# Fitting a minibinder to a DUF1344 protein

The surface that the binder covers on this target, a DUF1344 domain-containing protein from Rhizobiaceae, is a set of strands where hydrophobic side chains lie among acidic ones, together with a largely nonpolar N-terminal helix and the loop that follows it. The binder has 69 residues in three helices. All structures and binding outcomes here are computed, and none has been measured.

Target sequence: MRFVVATLLATASFLSPISGFAESADVEATIKKVDTANLVLTLDDGKTYQAPEEFNFDGLEAGVKVIVFYTEVDGKRVINDLDIVK

Starting binder: PKELIAVAEAYRNDMRKLAQMKGESKARRRLEKNIMFLYKRIVTLTEKEIKKTGSPEATIQMVLTILNQ

Here is the predicted structure of the unmutated complex.
């Protein structure tokens, strides 16, 4: 299933510009709080970011600087993934 | 499936933005990285939707329709 899905999506084409519901963005900030039970990161920008199911929190703790890539879904910031900044 | 639709739309929009950019830049590298993350999310979310609905062909067609808009 995954191989078939991945192969089909690789052939997508671009026909016209259409504004959708979602905006993708990134933010560079320092982690303020990690809530692994609820899958939430709070950054020092005062905002919360929702991690997807089975997200790997290794190396993530208060004081760690990150670049979070996210998509807004119904006003929630859903993490696509993140990088730790050294 | 709101999350799948949103992520597919963001991927489409980012791919179009990348096609308009010229040369190397920090902004381009960040965009390319986000596109890769979105692609992985689309695959995962599509698989979840197929399991939920039992409808692989309908799910894949919905995603391809979004990507081609």
């Amino acid at each position: 299933m995954r191989f078939v899905v991945a192969t089909l999506l690789a052939t997508a084409s671009f026909l016209s510009p259409i504004s959708g519901f979602a905006e993708s963005a990134d933010v560079e900030a320092t982690i303020k709080k990690v809530d692994t039970a609820n899958l939430v990161l709070t950054l020092d920008d005062g905002k919360t970011y929702q991690a997807p199911e089975e997200f790997n929190f290794d190396g993530l703790e208060a004081g760690v600087k990150v670049i979070v890539f996210y998509t807004e879904v119904d006003g929630k910031r859903v993490i696509n993934d993140l990088d730790i900044v050294k | 499936p709101k999350e799948l639709i949103a992520v597919a739309e963001a991927y489409r929009n980012d791919m179009r933005k990348l096609a308009q950019m010229k040369g190397e830049s920090k902004a381009r590298r960040r965009l390319e990285k986000n596109i890769m993350f979105l692609y992985k999310r689309i695959v995962t979310l599509t698989e979840k939707e197929i399991k939920k609905t039992g409808s692989p062909e309908a799910t894949i067609q919905m995603v391809l329709t979004i990507l081609n808009q």

Each round changes the incumbent, the best binder so far, and its changes are carried forward only where stated.

Round 1. The binder receives histidine in place of Arg16, aspartate in place of Arg41 and glycine in place of Glu47. The old residues touch target Ser16, Pro52 and Asn80, and Arg2, respectively. The variant is predicted to bind far more weakly, and no reliable complex emerges. Losing a salt bridge to target Arg2 while putting flexible glycine into helix 2 may contribute.

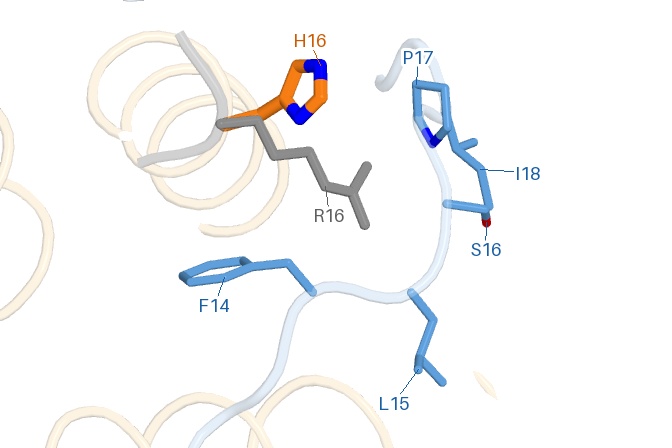
Histidine (orange) in place of Arg16 (gray), with target residues Phe14 to Ile18 (blue). These views use one predicted model apiece and draw its polar contacts as dashes; a bond that most other predictions lack is treated as absent in the text.

Round 2. Valine goes in place of Gln69, the terminal residue, whose backbone hydrogen-bonds to target Ser16. Predicted binding is about the same. Valine holds no lasting contact, so that bond seems dispensable.

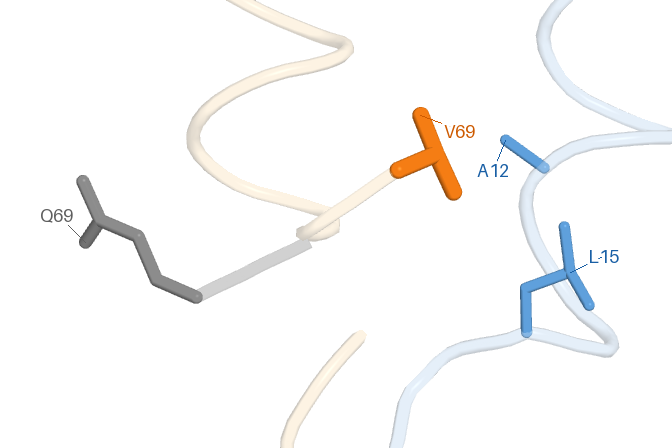
Valine in place of Gln69, with target Ala12 and Leu15.

Round 3. This round puts valine in place of Arg16, arginine in place of Asn34 and aspartate in place of Arg41. The old arginines touch target Ser16, Pro52 and Asn80, while Asn34, on helix 2, hydrogen-bonds to target Ser24 and Asn80 and rests against Phe69. The variant is predicted to bind more tightly and becomes the incumbent. Arg34 keeps target Ser24 and Phe69, reaches Ala25 and forms a salt bridge with Asp26. Asp41 hydrogen-bonds to target Asn80, and Val16 has no regular partner. A long cation plausibly suits this acidic patch, though the three changes share the credit.

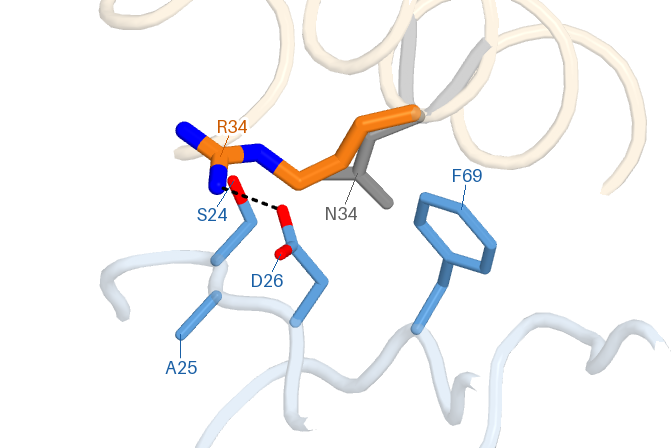
Arginine in place of Asn34, with target Ser24, Ala25, Asp26 and Phe69.

Round 4. Histidine is tried in place of Val16, which sits on helix 1 without engaging the target. The design is predicted to bind more weakly. Histidine finds no partner either, so contacts do not explain the loss.

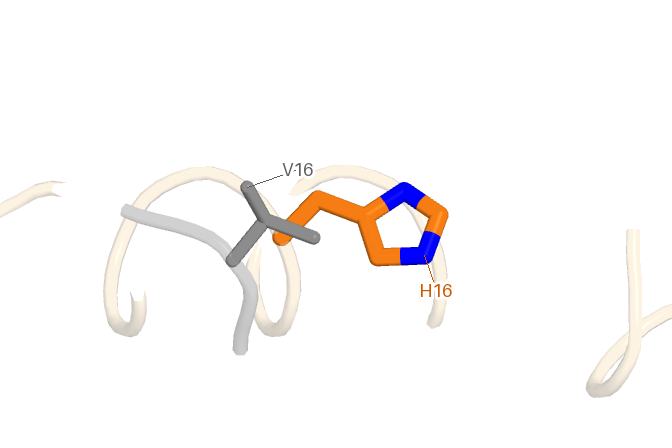
Histidine in place of Val16, with no target residue near enough to draw.

Round 5. Helix 2 takes serine in place of Leu38, which lies against target Ser24. This variant is predicted to bind far more weakly, and its placement becomes uncertain. Small, polar serine probably cannot supply leucine's nonpolar packing.

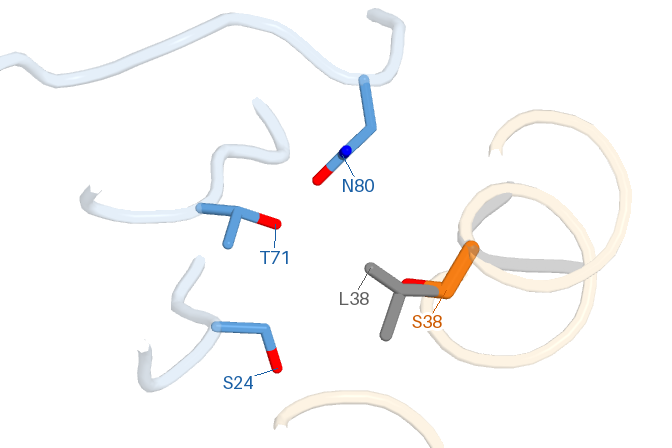
Serine in place of Leu38, with target Ser24, Thr71 and Asn80.

Round 6. The changes are valine in place of Phe37, which covers target Phe69 and Asp81, and asparagine in place of Lys40, which forms a salt bridge with that aspartate. Much weaker binding is predicted, with no well-defined complex. The lost aromatic packing, the lost charge pair or both could be responsible.

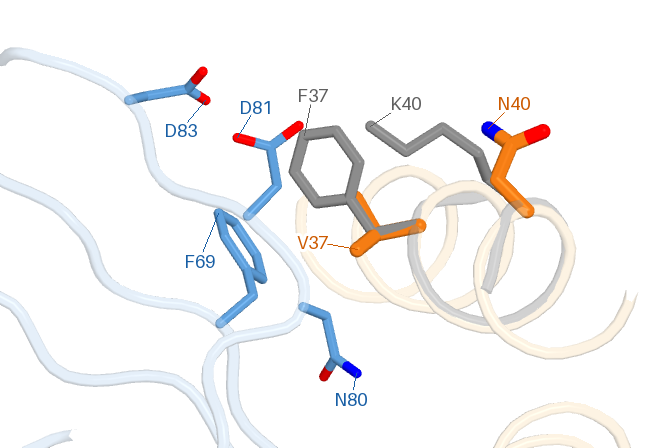
Valine in place of Phe37 and asparagine in place of Lys40, with target Phe69, Asn80, Asp81 and Asp83.

Round 7. Threonine goes in place of both Val7 and Ala10, and asparagine in place of Arg30. Val7 touches target Thr71, and Ala10 target Glu23 and Ser24. Arg30 forms salt bridges with target Asp26 and Glu28 while lying across Ile67 and Phe69. The design is predicted to bind far more weakly and cannot be placed reliably. Short, neutral asparagine cannot replace those bridges, although the threonines may also hurt.

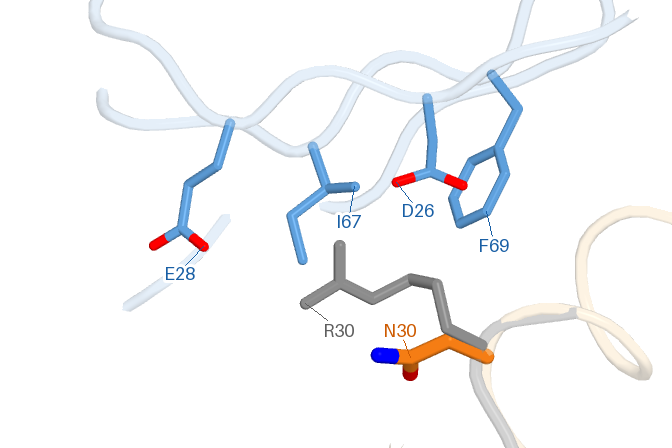
Asparagine in place of Arg30, with target Asp26, Glu28, Ile67 and Phe69.

Round 8. Glutamate appears in place of Val7, which touches target Thr71, and in place of Lys48, now without a steady partner. The variant is predicted to bind much more weakly, with no settled arrangement. Added negative charge is plausibly unwelcome near acidic strands.

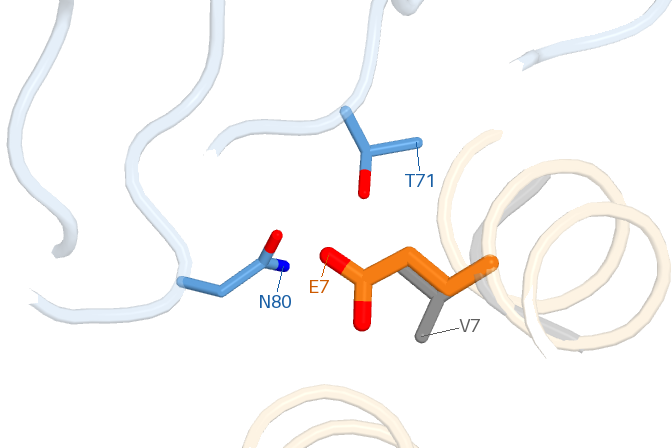
Glutamate in place of Val7, with target Thr71 and Asn80.

Round 9. Valine stands in place of Lys33, a helix 2 residue that lies on target Phe69 and forms a salt bridge with Asp83. Predicted binding is far weaker, and no dependable complex results. Lysine probably fits because it offers both a hydrocarbon stem for the ring and a charged tip for the acid. Valine lacks that reach and charge, and suits helices less well.

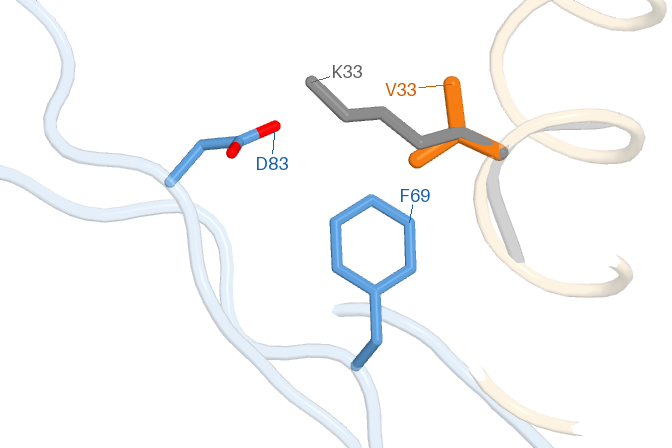
Valine in place of Lys33, with target Phe69 and Asp83.

Round 10. A binder loop takes glutamate in place of Ser55, which has no regular target contact. Predicted binding is essentially unchanged. Glutamate is equally unengaged, and a new hydrogen bond from binder Asn13 to the backbone of target Ile18 brings no evident benefit.

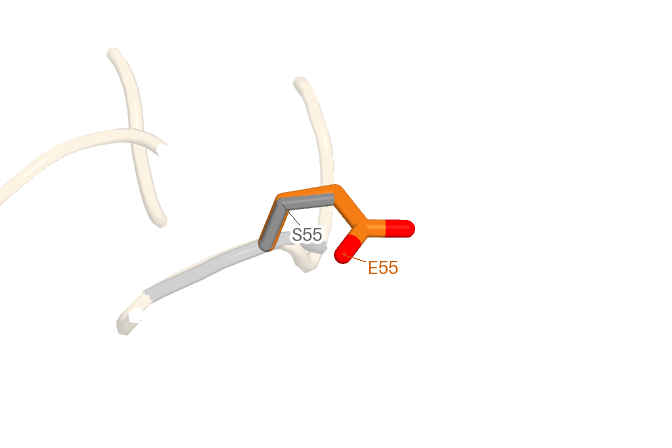
Glutamate in place of Ser55, with no target residue near enough to draw.

Round 11. Glutamine comes in place of Arg30, the partner of target Asp26 and Glu28, and glutamate in place of Asp41, which hydrogen-bonds to target Asn80. The design is predicted to bind far more weakly, its position unresolved. Lost charge at position 30 is again a suspect, but the longer acid may also fit poorly.

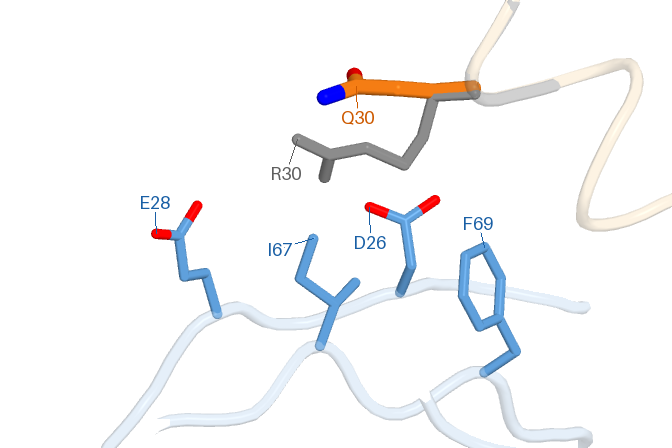
Glutamine in place of Arg30, with target Asp26, Glu28, Ile67 and Phe69.

Round 12. Helix 1 receives leucine in place of Glu3, which only grazes target Val73 and Val78. The variant is predicted to bind more tightly and becomes the incumbent. Leucine settles against target Val78, a nonpolar surface that presumably prefers hydrocarbon to a carboxylate.

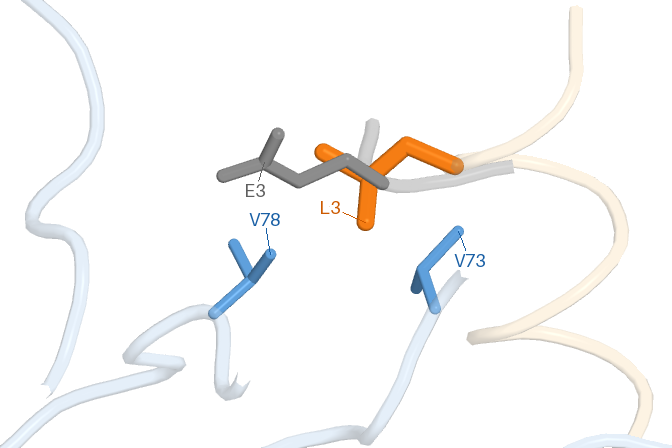
Leucine in place of Glu3, with target Val73 and Val78.

Round 13. Methionine goes in place of Leu38, beside target Ser24, and alanine in place of Val63, which brushes target Leu9 from helix 3. The design is predicted to bind far more weakly. Methionine still meets target Ser24, alanine has no steady contact, and binder Lys33 stops packing against target Asp83. These small shifts hardly explain so large a loss.

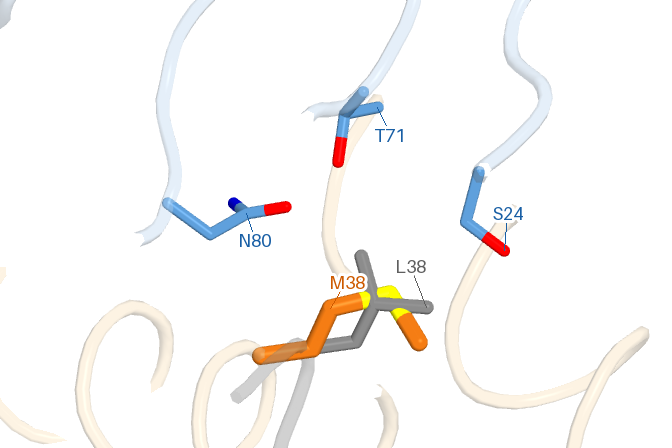
Methionine in place of Leu38, with target Ser24, Thr71 and Asn80.

Round 14. The binder takes phenylalanine in place of Val7, next to target Thr71, and valine in place of both Arg12 and Arg34. Arg12 contacts target Phe14 and Ser16, while Arg34 engages target Ser24, Ala25, Asp26 and Phe69. Far weaker binding is predicted, without a trustworthy complex. Removing two well-connected arginines is a likely cause, though no change is isolated.

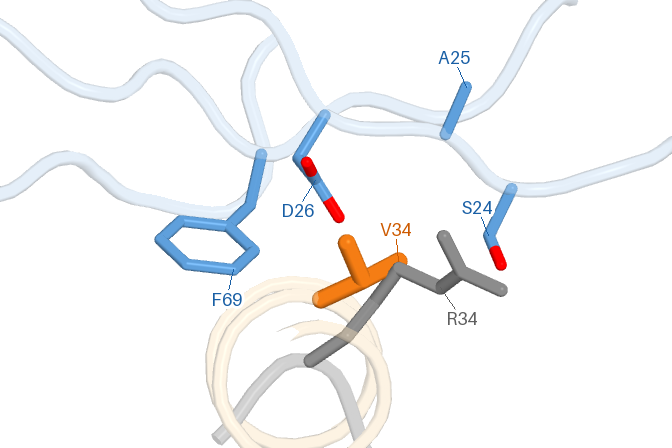
Valine in place of Arg34, with target Ser24, Ala25, Asp26 and Phe69.

Round 15. Phenylalanine in place of Val7 now comes with threonine in place of Val43. Val7 touches target Thr71, and Val43 target Arg2 and Ala6. This variant is predicted to bind more tightly and becomes the incumbent. Phe7 spans target Thr71 and Val78, while Thr43 makes no lasting contact. Binder Leu38 shifts from target Ser24 to Asn80, and binder Arg34 adds packing against target Asp26. The larger ring may bury more nonpolar surface, but the gain belongs to the pair.

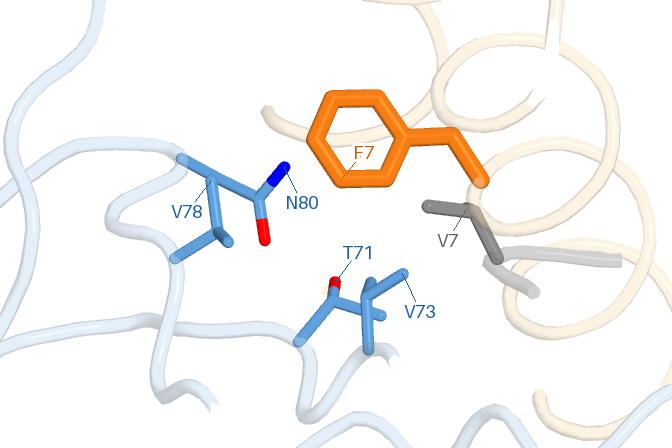
Phenylalanine in place of Val7, with target Thr71, Val73, Val78 and Asn80.

Round 16. Tyrosine is put in place of Met15, which has no regular target partner, and in place of Arg30, which bridges target Asp26 and Glu28. The design is predicted to bind much more weakly and has no clear placement. An aromatic ring probably cannot stand in for arginine's charge, though Tyr15 may contribute.

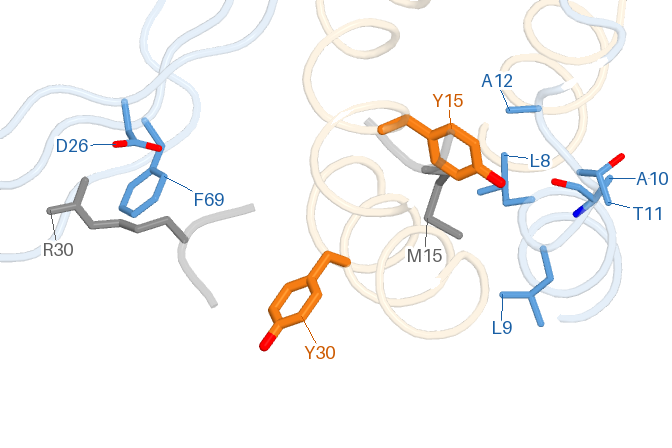
Tyrosine in place of Arg30 and Met15, with target Leu8 to Ala12, Asp26 and Phe69.

Round 17. Glycine goes in place of Leu38, which now rests on target Asn80. The variant is predicted to bind far more weakly. Glycine loses that contact, and binder Arg34 no longer packs against target Asp26, although binder Asp41 gains packing on target Asn80. Removing the side chain likely leaves a gap and loosens helix 2.

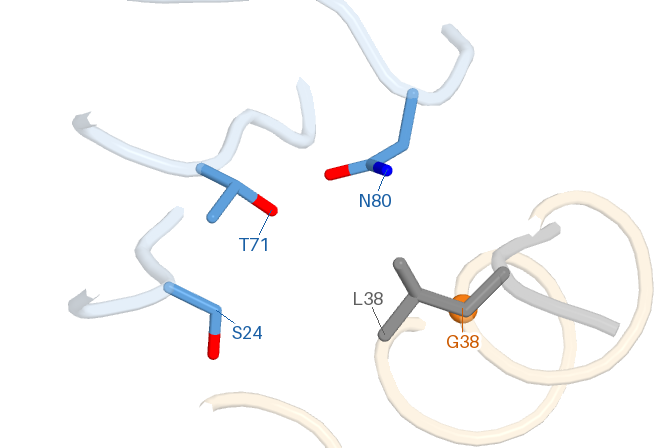
Glycine in place of Leu38, with target Ser24, Thr71 and Asn80.

Round 18. The changes are isoleucine in place of Leu38, against target Asn80, and phenylalanine in place of Asn68, against target Thr7. The design is predicted to bind more weakly. Isoleucine only skims target Ser24, Thr71 and Asn80, while Phe68 meets target Leu15. Leucine's shape may matter as well as its hydrophobicity, though the second change clouds the comparison.

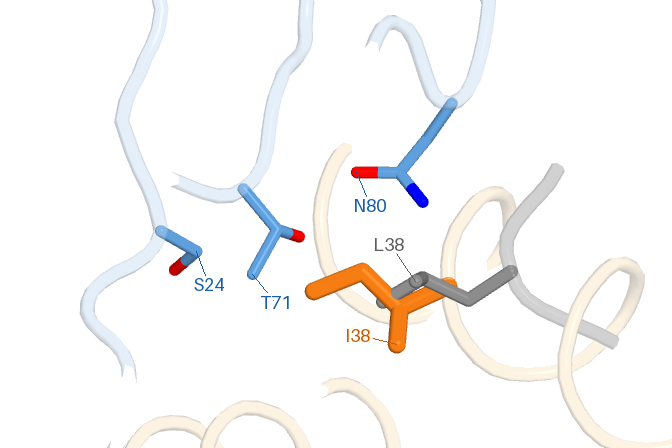
Isoleucine in place of Leu38, with target Ser24, Thr71 and Asn80.

Round 19. Arginine returns in place of Asp41, which hydrogen-bonds to target Asn80. The variant is predicted to bind more weakly. Arginine touches target Pro52 and Asn80 and bonds to the latter's backbone, but binder Arg34 loses its hydrogen bond to target Ser24, and binder Lys40 its salt bridge to target Asp81. Compact aspartate appears to leave its neighbours better placed.

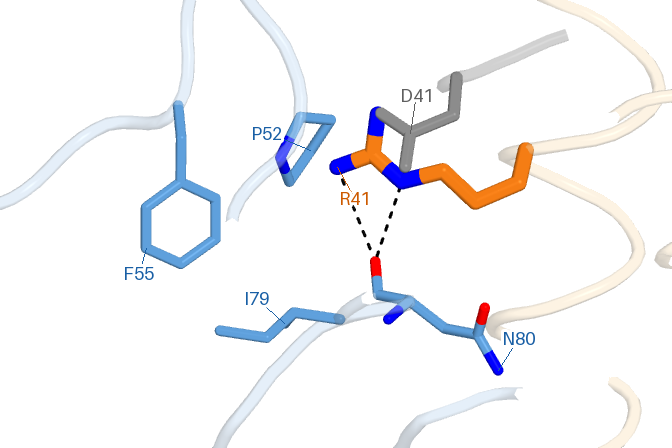
Arginine in place of Asp41, with target Pro52, Phe55, Ile79 and Asn80.

The best design is the incumbent from round 15, which is predicted to bind far more tightly than the start, with a confidently modelled interface. Its new residues are Leu3, Phe7, Val16, Arg34, Asp41 and Thr43.

Final binder: PKLLIAFAEAYRNDMVKLAQMKGESKARRRLEKRIMFLYKDITTLTEKEIKKTGSPEATIQMVLTILNQ

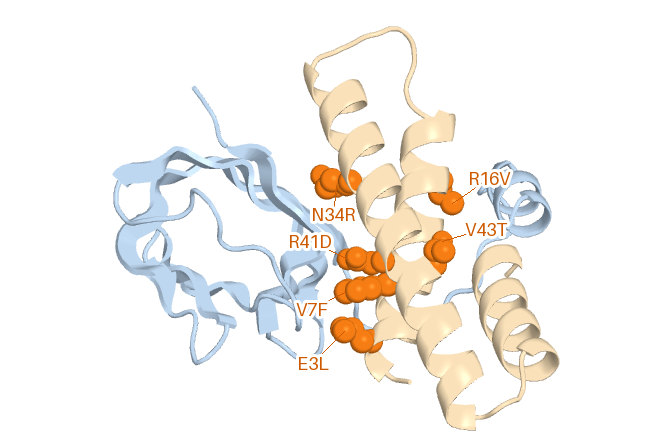
The final complex, with the target pale blue, the binder pale orange and side chains that differ from the start as orange spheres.

For this target, the predictions favor a helix 2 that lays long, positive side chains across the strands. Binder Arg30, Lys33 and Arg34 rest on target Phe69 while their tips reach the target acids Asp26, Glu28 and Asp83. Binder Phe37 adds aromatic packing, and Lys40 pairs with target Asp81. Near target Asn80, the preferred binder residues are leucine at 38 and aspartate at 41. On helix 1, the predictions favor nonpolar bulk facing target Val78: leucine at 3 and, less certainly, phenylalanine at 7. They disfavor removing the positive charges that meet the target's acids or shrinking Leu38, and, judging from combined changes, reshaping Leu38 or placing an acid at binder position 7.